# Tuning a minibinder against a DUF3168 protein, step by step

The target, a DUF3168 domain-containing protein from Nitrosomonadaceae: MSALSTRMNAIQAALAAMVPARIVTRSLKDFASRPLSELKEGIYTVLSASEGGYSHYLGGMTRDGEHRVLVVGQIAVAETSEPSATEDAEGLMIDEIKAFTRALPPELGSLTLTDWRQSQQLDHPYGWVTFDMTLREG

The starting design, a 66-residue minibinder: DSEEDFEFAKSILEELLGGADSDTVKLYINRFRKNYEDSGGSMSLIDLMSLVMSFVSPAAREKRRQ

Predicted complex (target, then binder):
Amino acid sequence: MSALSTRMNAIQAALAAMVPARIVTRSLKDFASRPLSELKEGIYTVLSASEGGYSHYLGGMTRDGEHRVLVVGQIAVAETSEPSATEDAEGLMIDEIKAFTRALPPELGSLTLTDWRQSQQLDHPYGWVTFDMTLREG
Amino acid sequence: DSEEDFEFAKSILEELLGGADSDTVKLYINRFRKNYEDSGGSMSLIDLMSLVMSFVSPAAREKRRQ
């Protein structure tokens, strides 16, 4: 198994341990491909996007860079609820991811949440939050 | 860079649309690219990913059938 896959599996496992009520996966799927019951529990998908910013140590050896990791949250609320219910549900996911960045096991490195975007109530009763994160190994 | 980010997000959109016919995929990829171009290439990766999610949302799919 590659070092990347090992790292991504470890991130997935750490998130799943912190949010046991959610589904945590590494395979992003559209809403139609997810059972409604899973969407009502909420789904986080952890994705590797890129790594860059490599540096060198004495003698030209490549050092660790900054690994860009995305999390996509998908959720559904009751169809009879107000559209703001999707925003509220997304807010809970935002709180959870903020807490996760503070609780990452130190052997995995330092995780920084740099930005996120909500659905803006565009598709009630479905919501999403996309999270942009940077991982630096310790 | 923003071109790498666009291509990453575009590839995710293509994967999520994989069950649709080729004309539908082409239509949505063209709309996705147009949104990026209209922004002057100023959409961050996370903006692009949120746009991807908006394109595959159930409401967007229902609107396409109409």

The site was largely a face of β-strands, where the target's greasy Leu70, Val72 and Trp128 lay among charged Arg68, Asp115, Arg117 and Asp132. Loops carrying Asp30 and Asp123 flanked it, along with a helix bearing Phe31. The binder's third helix lay across this surface, while its first helix reached the edges.

None of these binders was made or assayed; every structure and outcome is a prediction.

## Step 1: Ala20 to Tyr, Ile46 to Leu

The binder's Ala20 sat in a loop with no steady target contact. Its Ile46, in the third helix, rested against the target's Asp115, Arg117, Thr130, Phe131 and Asp132, with a backbone hydrogen bond to Thr130.

The pair ranked lower than the starting design. Tyr20 only grazed the target's Asp30. Leu46 kept the old neighbours and reached Trp116, but the Thr130 bond disappeared, as did the binder's Ser50 contacts with Arg117 and Trp128. Leucine's different branching may have unsettled the helix, though Tyr20 could share the blame.

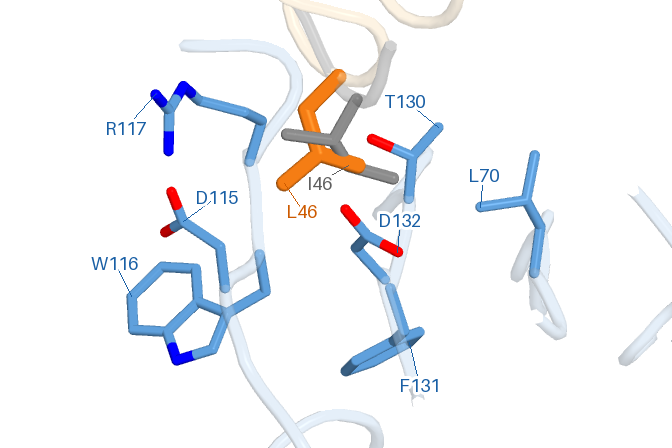
Ile46 to Leu near the target's Asp115, Arg117 and Thr130, with the old side chain gray, the new one orange and target residues blue. Here and below, any dashes link polar atoms that lie close in one sampled model; the description keeps to bonds found in a majority of the models.

## Step 2: Met53 to Lys

Met53, midway along the third helix, nestled among the target's Phe31, Val72, Gln74 and Trp128.

With lysine there, the design was predicted to bind far worse, and it could not be placed reliably on the target. Lysine is about as long as methionine, but burying its charge in a mostly oily pocket was probably too costly.

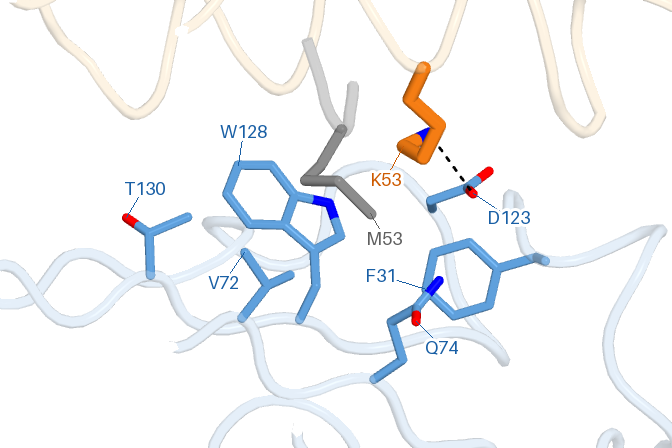
Met53 to Lys, with the target's Phe31, Val72, Gln74 and Trp128.

## Step 3: Leu45 to Gln, Ile46 to Trp, Val56 to Thr

Along the third helix, Leu45 lay against the target's Arg68 and Leu70, Ile46 occupied its spot by Thr130, and Val56 touched Asp30.

This design ranked far lower, with no dependable binding mode. Two greasy side chains became polar while a third grew much bulkier, and any of these could have spoiled the fit.

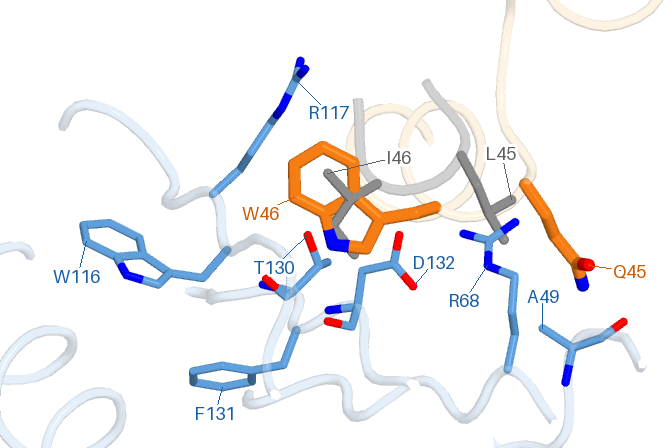
Ile46 to Trp and Leu45 to Gln, with the target's Arg68, Arg117 and Thr130.

## Step 4: Glu3 to Leu, Ile46 to Leu

Glu3, in the first helix, had no lasting contact with the target, whereas Ile46 sat on the strands around Arg117 and Thr130.

The result ranked worse. Leu3 stayed clear of the target, and Leu46 again gained Trp116 but lost the Thr130 hydrogen bond, while the binder's Ser50 slipped off Arg117. The repeat of step 1's pattern points toward Leu46, although it was never tried alone.

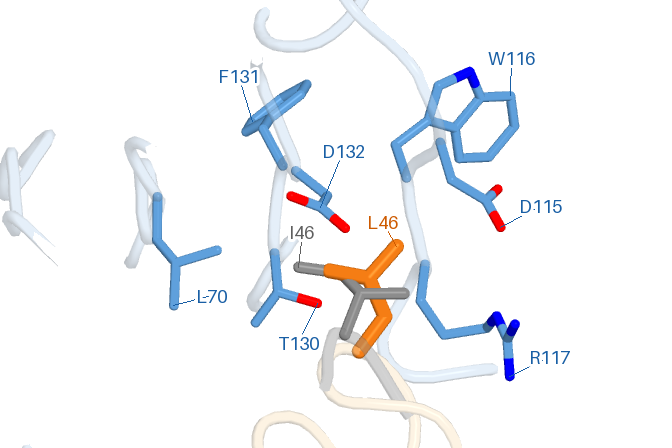
Ile46 to Leu, with the target's Trp116, Arg117 and Thr130.

## Step 5: Leu16 to Phe, Ser50 to Met, Ser54 to Tyr

Leu16, in the first helix, leaned on the target's Leu28, Lys29 and Asp30. In the third helix, Ser50 touched Arg117 and hydrogen-bonded to Trp128, which Ser54 also contacted.

Predicted binding was far worse, and the binder's position became uncertain. All three side chains grew, so crowding is a plausible cause, but it cannot be pinned on one of them.

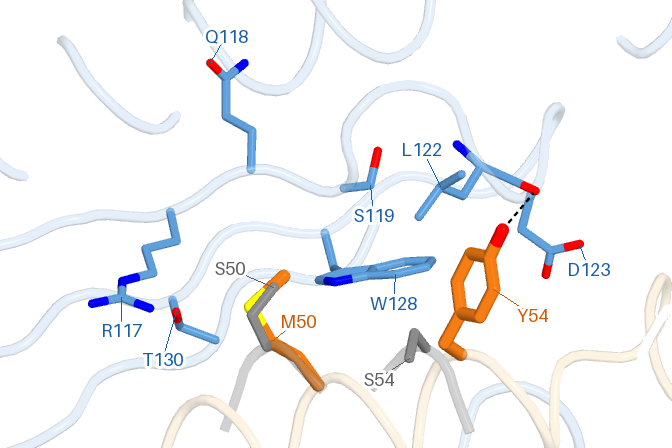
Ser50 to Met and Ser54 to Tyr, with the target's Arg117, Asp123 and Trp128.

## Step 6: Phe8 to Met, Ile46 to Tyr, Ala59 to Leu

Phe8, in the first helix, covered the target's Ala49 and Leu70, and Ile46 lay by Thr130. Ala59, late in the third helix, touched Asp123 and made a backbone hydrogen bond to it.

The trio ranked far lower and gave no trustworthy arrangement. As in step 3, a large ring at position 46 may not have fitted, though the other changes could also have hurt.

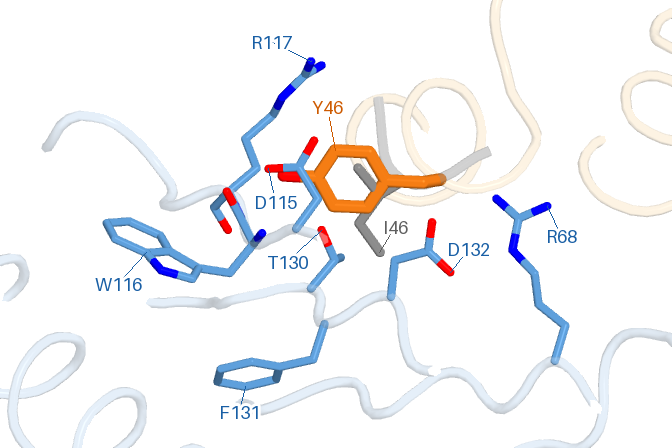
Ile46 to Tyr, with the target's Asp115, Arg117 and Thr130.

## Step 7: Ile46 to Pro

Ile46 met the target's strands through both its side chain and its backbone bond to Thr130.

Proline ranked worse, and the modelled placement was unreliable. It has no backbone NH to donate and less reach than isoleucine, so it probably could not reproduce that fit.

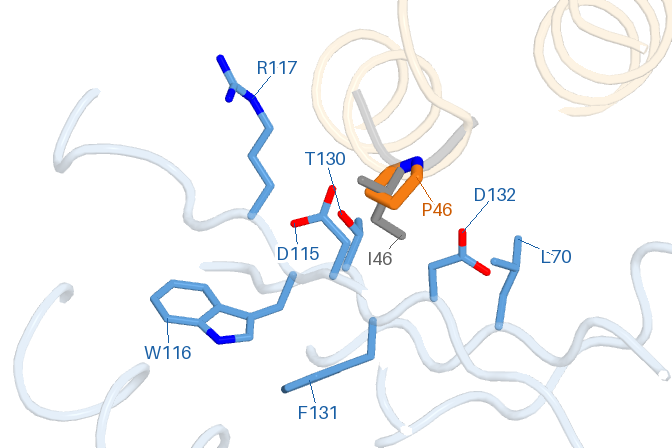
Ile46 to Pro, with the target's Arg117, Thr130 and Phe131.

## Step 8: Asp47 to Asn, Pro58 to Lys, Ala59 to Val

In the third helix, Asp47 formed a salt bridge with the target's Arg117, Pro58 touched Phe31 and Tyr126, and Ala59 met Asp123.

The design was predicted to bind better, and all three changes entered the running best. Asn47 hydrogen-bonded to Arg117, Lys58 formed a salt bridge with Asp123, and Val59 had no steady contact. The binder's Arg61 now reached Asp123 and the backbone of Leu122. Meanwhile, Ile46 and Ser50 lost their hydrogen bonds, and Ser54 loosened from Trp128.

Removing a proline may have let the helix settle with its positive residues toward the Asp123 loop, but no change was isolated.

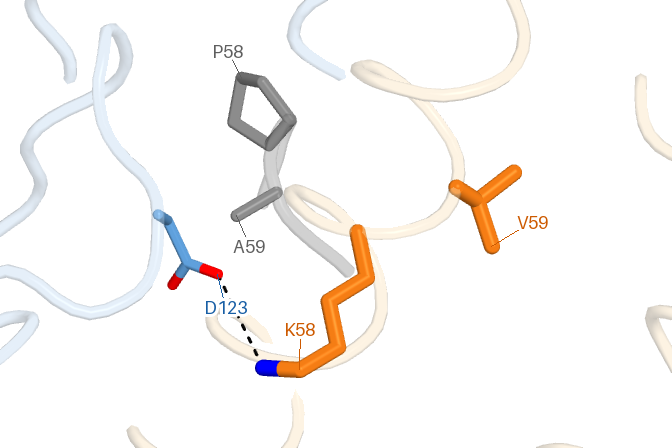
Pro58 to Lys and Ala59 to Val near the target's Asp123, with the old binder laid onto the new pose.

## Step 9: Ser50 to Ala

Ser50 now rested against the target's Arg117 and Trp128 without its earlier hydrogen bond.

Alanine ranked higher and joined the running best. It kept both contacts, although the binder's Lys63 lost a salt bridge with the target's Asp30. Shedding an unpaired hydroxyl beside an aromatic ring likely helped, as may alanine's preference for helices.

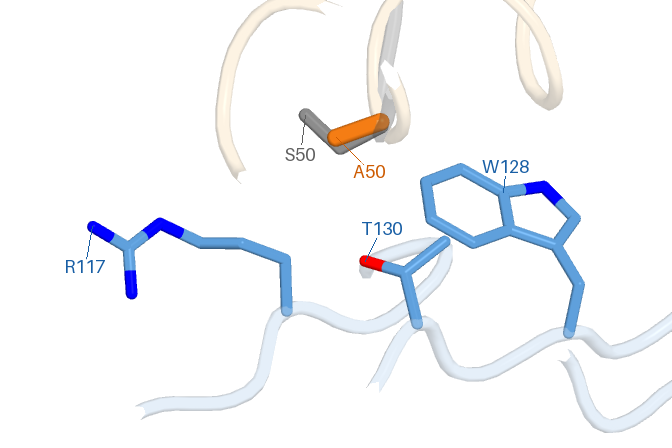
Ser50 to Ala, with the target's Arg117, Trp128 and Thr130.

## Step 10: Ile46 to Ala, Ala60 to Val, Lys63 to Arg

Ile46 spanned the target's Asp115 to Arg117 and Thr130 to Asp132. Near the third helix's end, Ala60 touched Tyr126, and Lys63 brushed Asp30 and Ala32.

This variant ranked far below the running best. Ala46 held only Asp115 and a regained backbone bond to Thr130, Val60 shifted to Ala32, and Arg63 skimmed Asp30. New hydrogen bonds formed elsewhere, but the Lys58 bridge to Asp123 broke. Lost packing at position 46 is a likely contributor, though not a proven one.

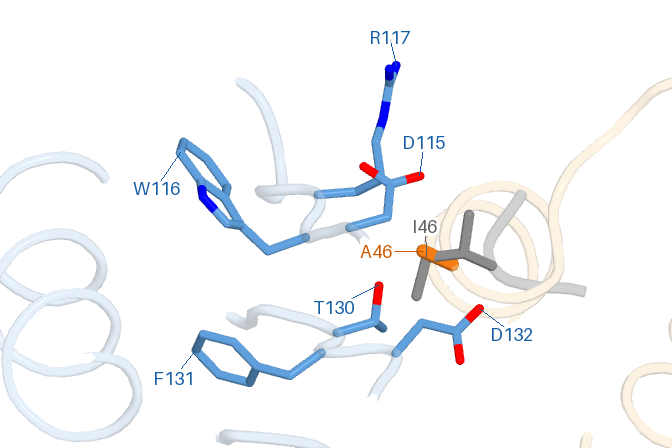
Ile46 to Ala, with the target's Asp115, Arg117 and Thr130.

## Step 11: Asn47 to His

The binder's Asn47 hydrogen-bonded to the target's Arg117.

Histidine was predicted to bind worse. Its ring lay against the arginine without that bond, suggesting that Arg117 prefers a well-placed oxygen to simple contact.

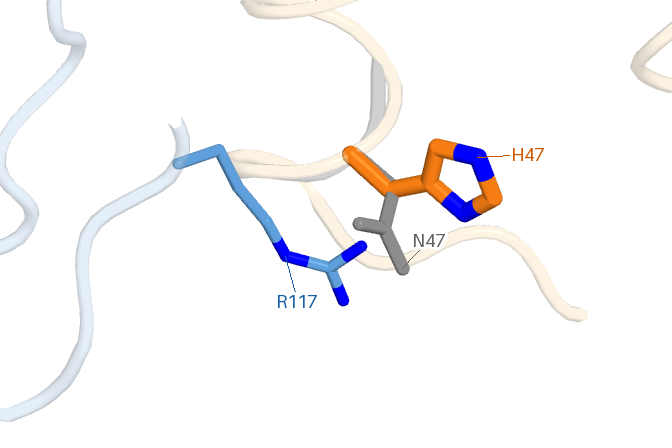
Asn47 to His, beside the target's Arg117.

## Step 12: Ser54 to Thr

The binder's Ser54 made only glancing contact with the target's Asp123 and Trp128.

The change ranked lower. Threonine's contacts were just as faint, and the nearby Lys58 lost its salt bridge with Asp123. The extra methyl group may have nudged the helix enough to separate that pair.

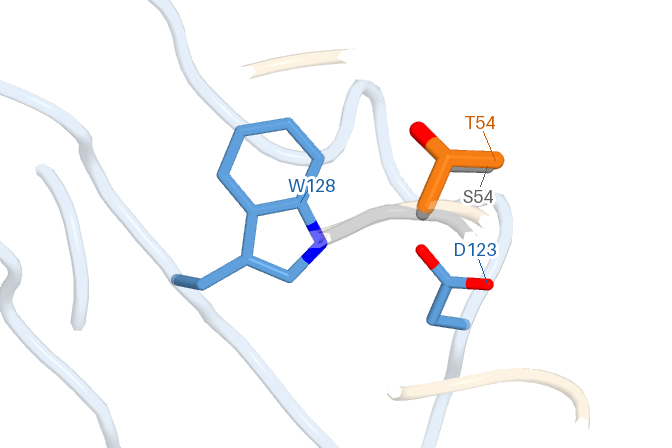
Ser54 to Thr, with the target's Asp123 and Trp128.

## Step 13: Asn47 to Thr, Ser54 to Lys

Asn47 was bonded to the target's Arg117, while Ser54 hovered by Asp123 and Trp128.

Together the changes ranked far worse. Thr47 preserved a hydrogen bond to Arg117, but Lys54 made no salt bridge with Asp123, and Lys58 again lost its own. That echoes step 12, though these contacts do not explain the larger drop.

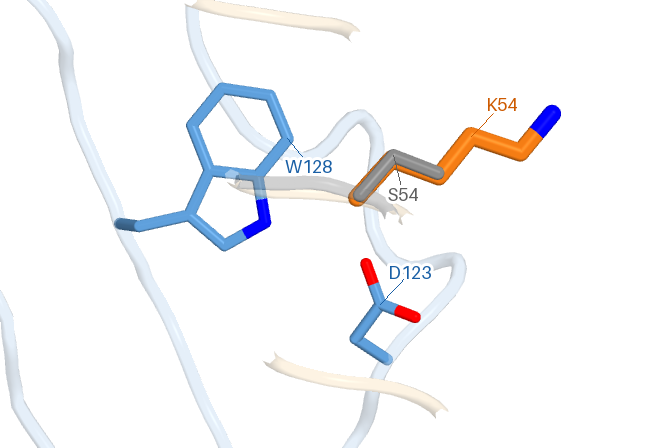
Ser54 to Lys, with the target's Asp123 and Trp128.

## Step 14: Asn47 to Asp, Arg61 to Lys

Asn47 still hydrogen-bonded to the target's Arg117. The binder's Arg61 lay against Asp123 and Tyr126 and bonded to the backbone of Leu122 and His124.

This pair was predicted to bind better and became the running best. Asp47 restored the original salt bridge, and Lys61 kept the old contacts except Leu122. The binder's Lys63 regained its bridge to Asp30 and settled against Ala32. Better charge pairing probably helped, but the credit cannot be divided between the changes.

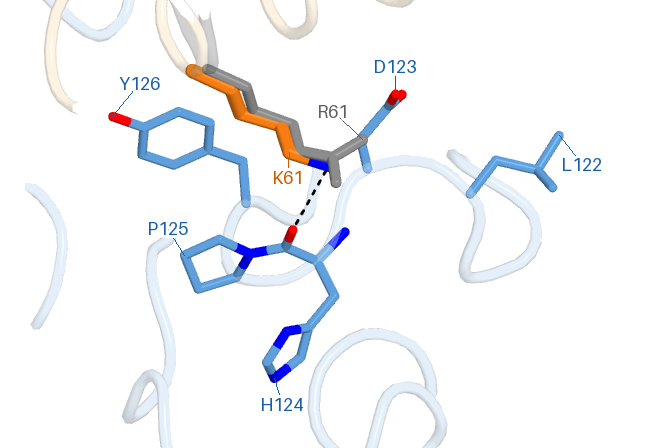
Arg61 to Lys, with the target's Leu122, Asp123, His124 and Tyr126.

## Step 15: Ser57 to Glu

Ser57, in the third helix, sat against the target's Phe31, Asp123 and Tyr126, and hydrogen-bonded to Asp123.

Glutamate ranked far lower, leaving no credible docked structure. It was probably too long for the space, and its charge would repel Asp123.

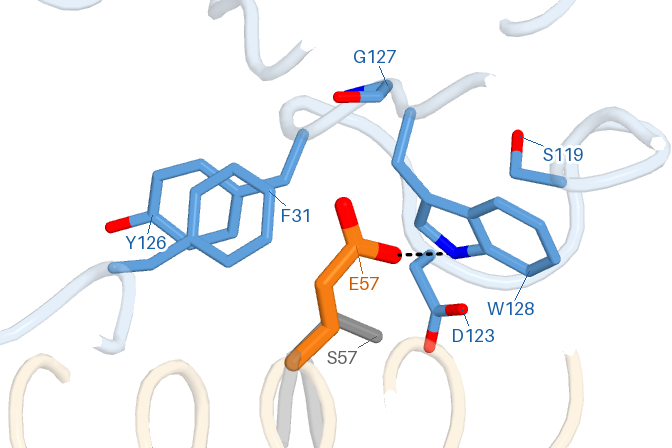
Ser57 to Glu, with the target's Phe31, Asp123 and Tyr126.

## Step 16: Ser57 to Ala

This change removed the hydroxyl from Ser57, which bonded to the target's Asp123 beside Phe31 and Tyr126.

Alanine ranked higher and was kept. It touched Phe31 and Asp123 without the hydrogen bond. A small, helix-friendly methyl group apparently suited this partly aromatic spot better.

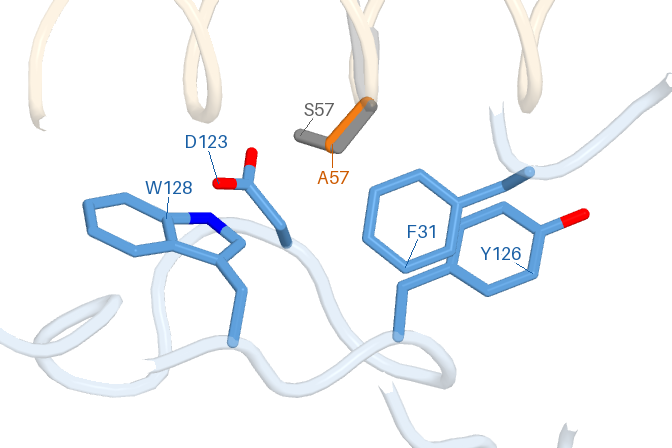
Ser57 to Ala, with the target's Phe31, Asp123 and Tyr126.

## What this target wants

The best design overall came from step 16: DSEEDFEFAKSILEELLGGADSDTVKLYINRFRKNYEDSGGSMSLIDLMALVMSFVAKVAKEKRRQ

It ranked far better than the start, with a confidently predicted interface. It carried Ala50, Ala57, Lys58, Val59 and Lys61, with position 47 back at aspartate.

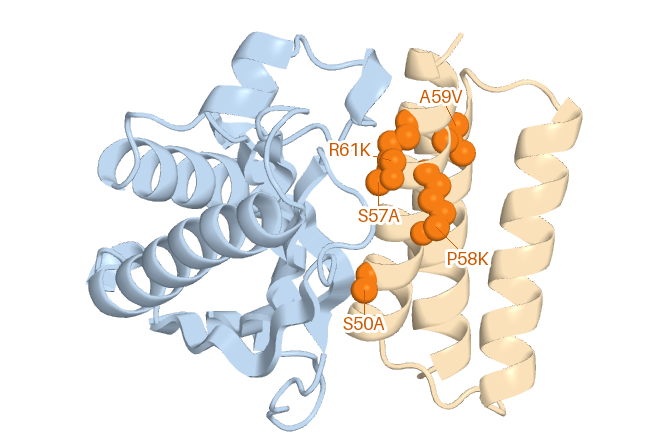
The final complex, with the target pale blue, the binder pale orange and side chains that differ from the start as orange spheres.

The predictions favor a greasy centre: the binder's Ile46 on the strands by Thr130, and Met53 in the pocket by Phe31 and Trp128. Every design that replaced either ranked lower, although most Ile46 changes came with others. The binder's Phe8, Leu16, Leu45, Met49 and Val56 added packing, but none was probed alone.

Close to the target's aromatic rings, the predictions favor small side chains: alanine at binder positions 50 and 57, and serine at 54.

Around the rim, the favored design paired opposite charges. The binder's Asp5 met Arg68, Asp47 met Arg117, Lys58 met Asp123 and Lys63 met Asp30, while Lys61 bonded to the His124 backbone.

The predictions argue against a positive charge at binder position 53, an acid at 57, proline at 46, histidine at 47 and extra bulk at 54.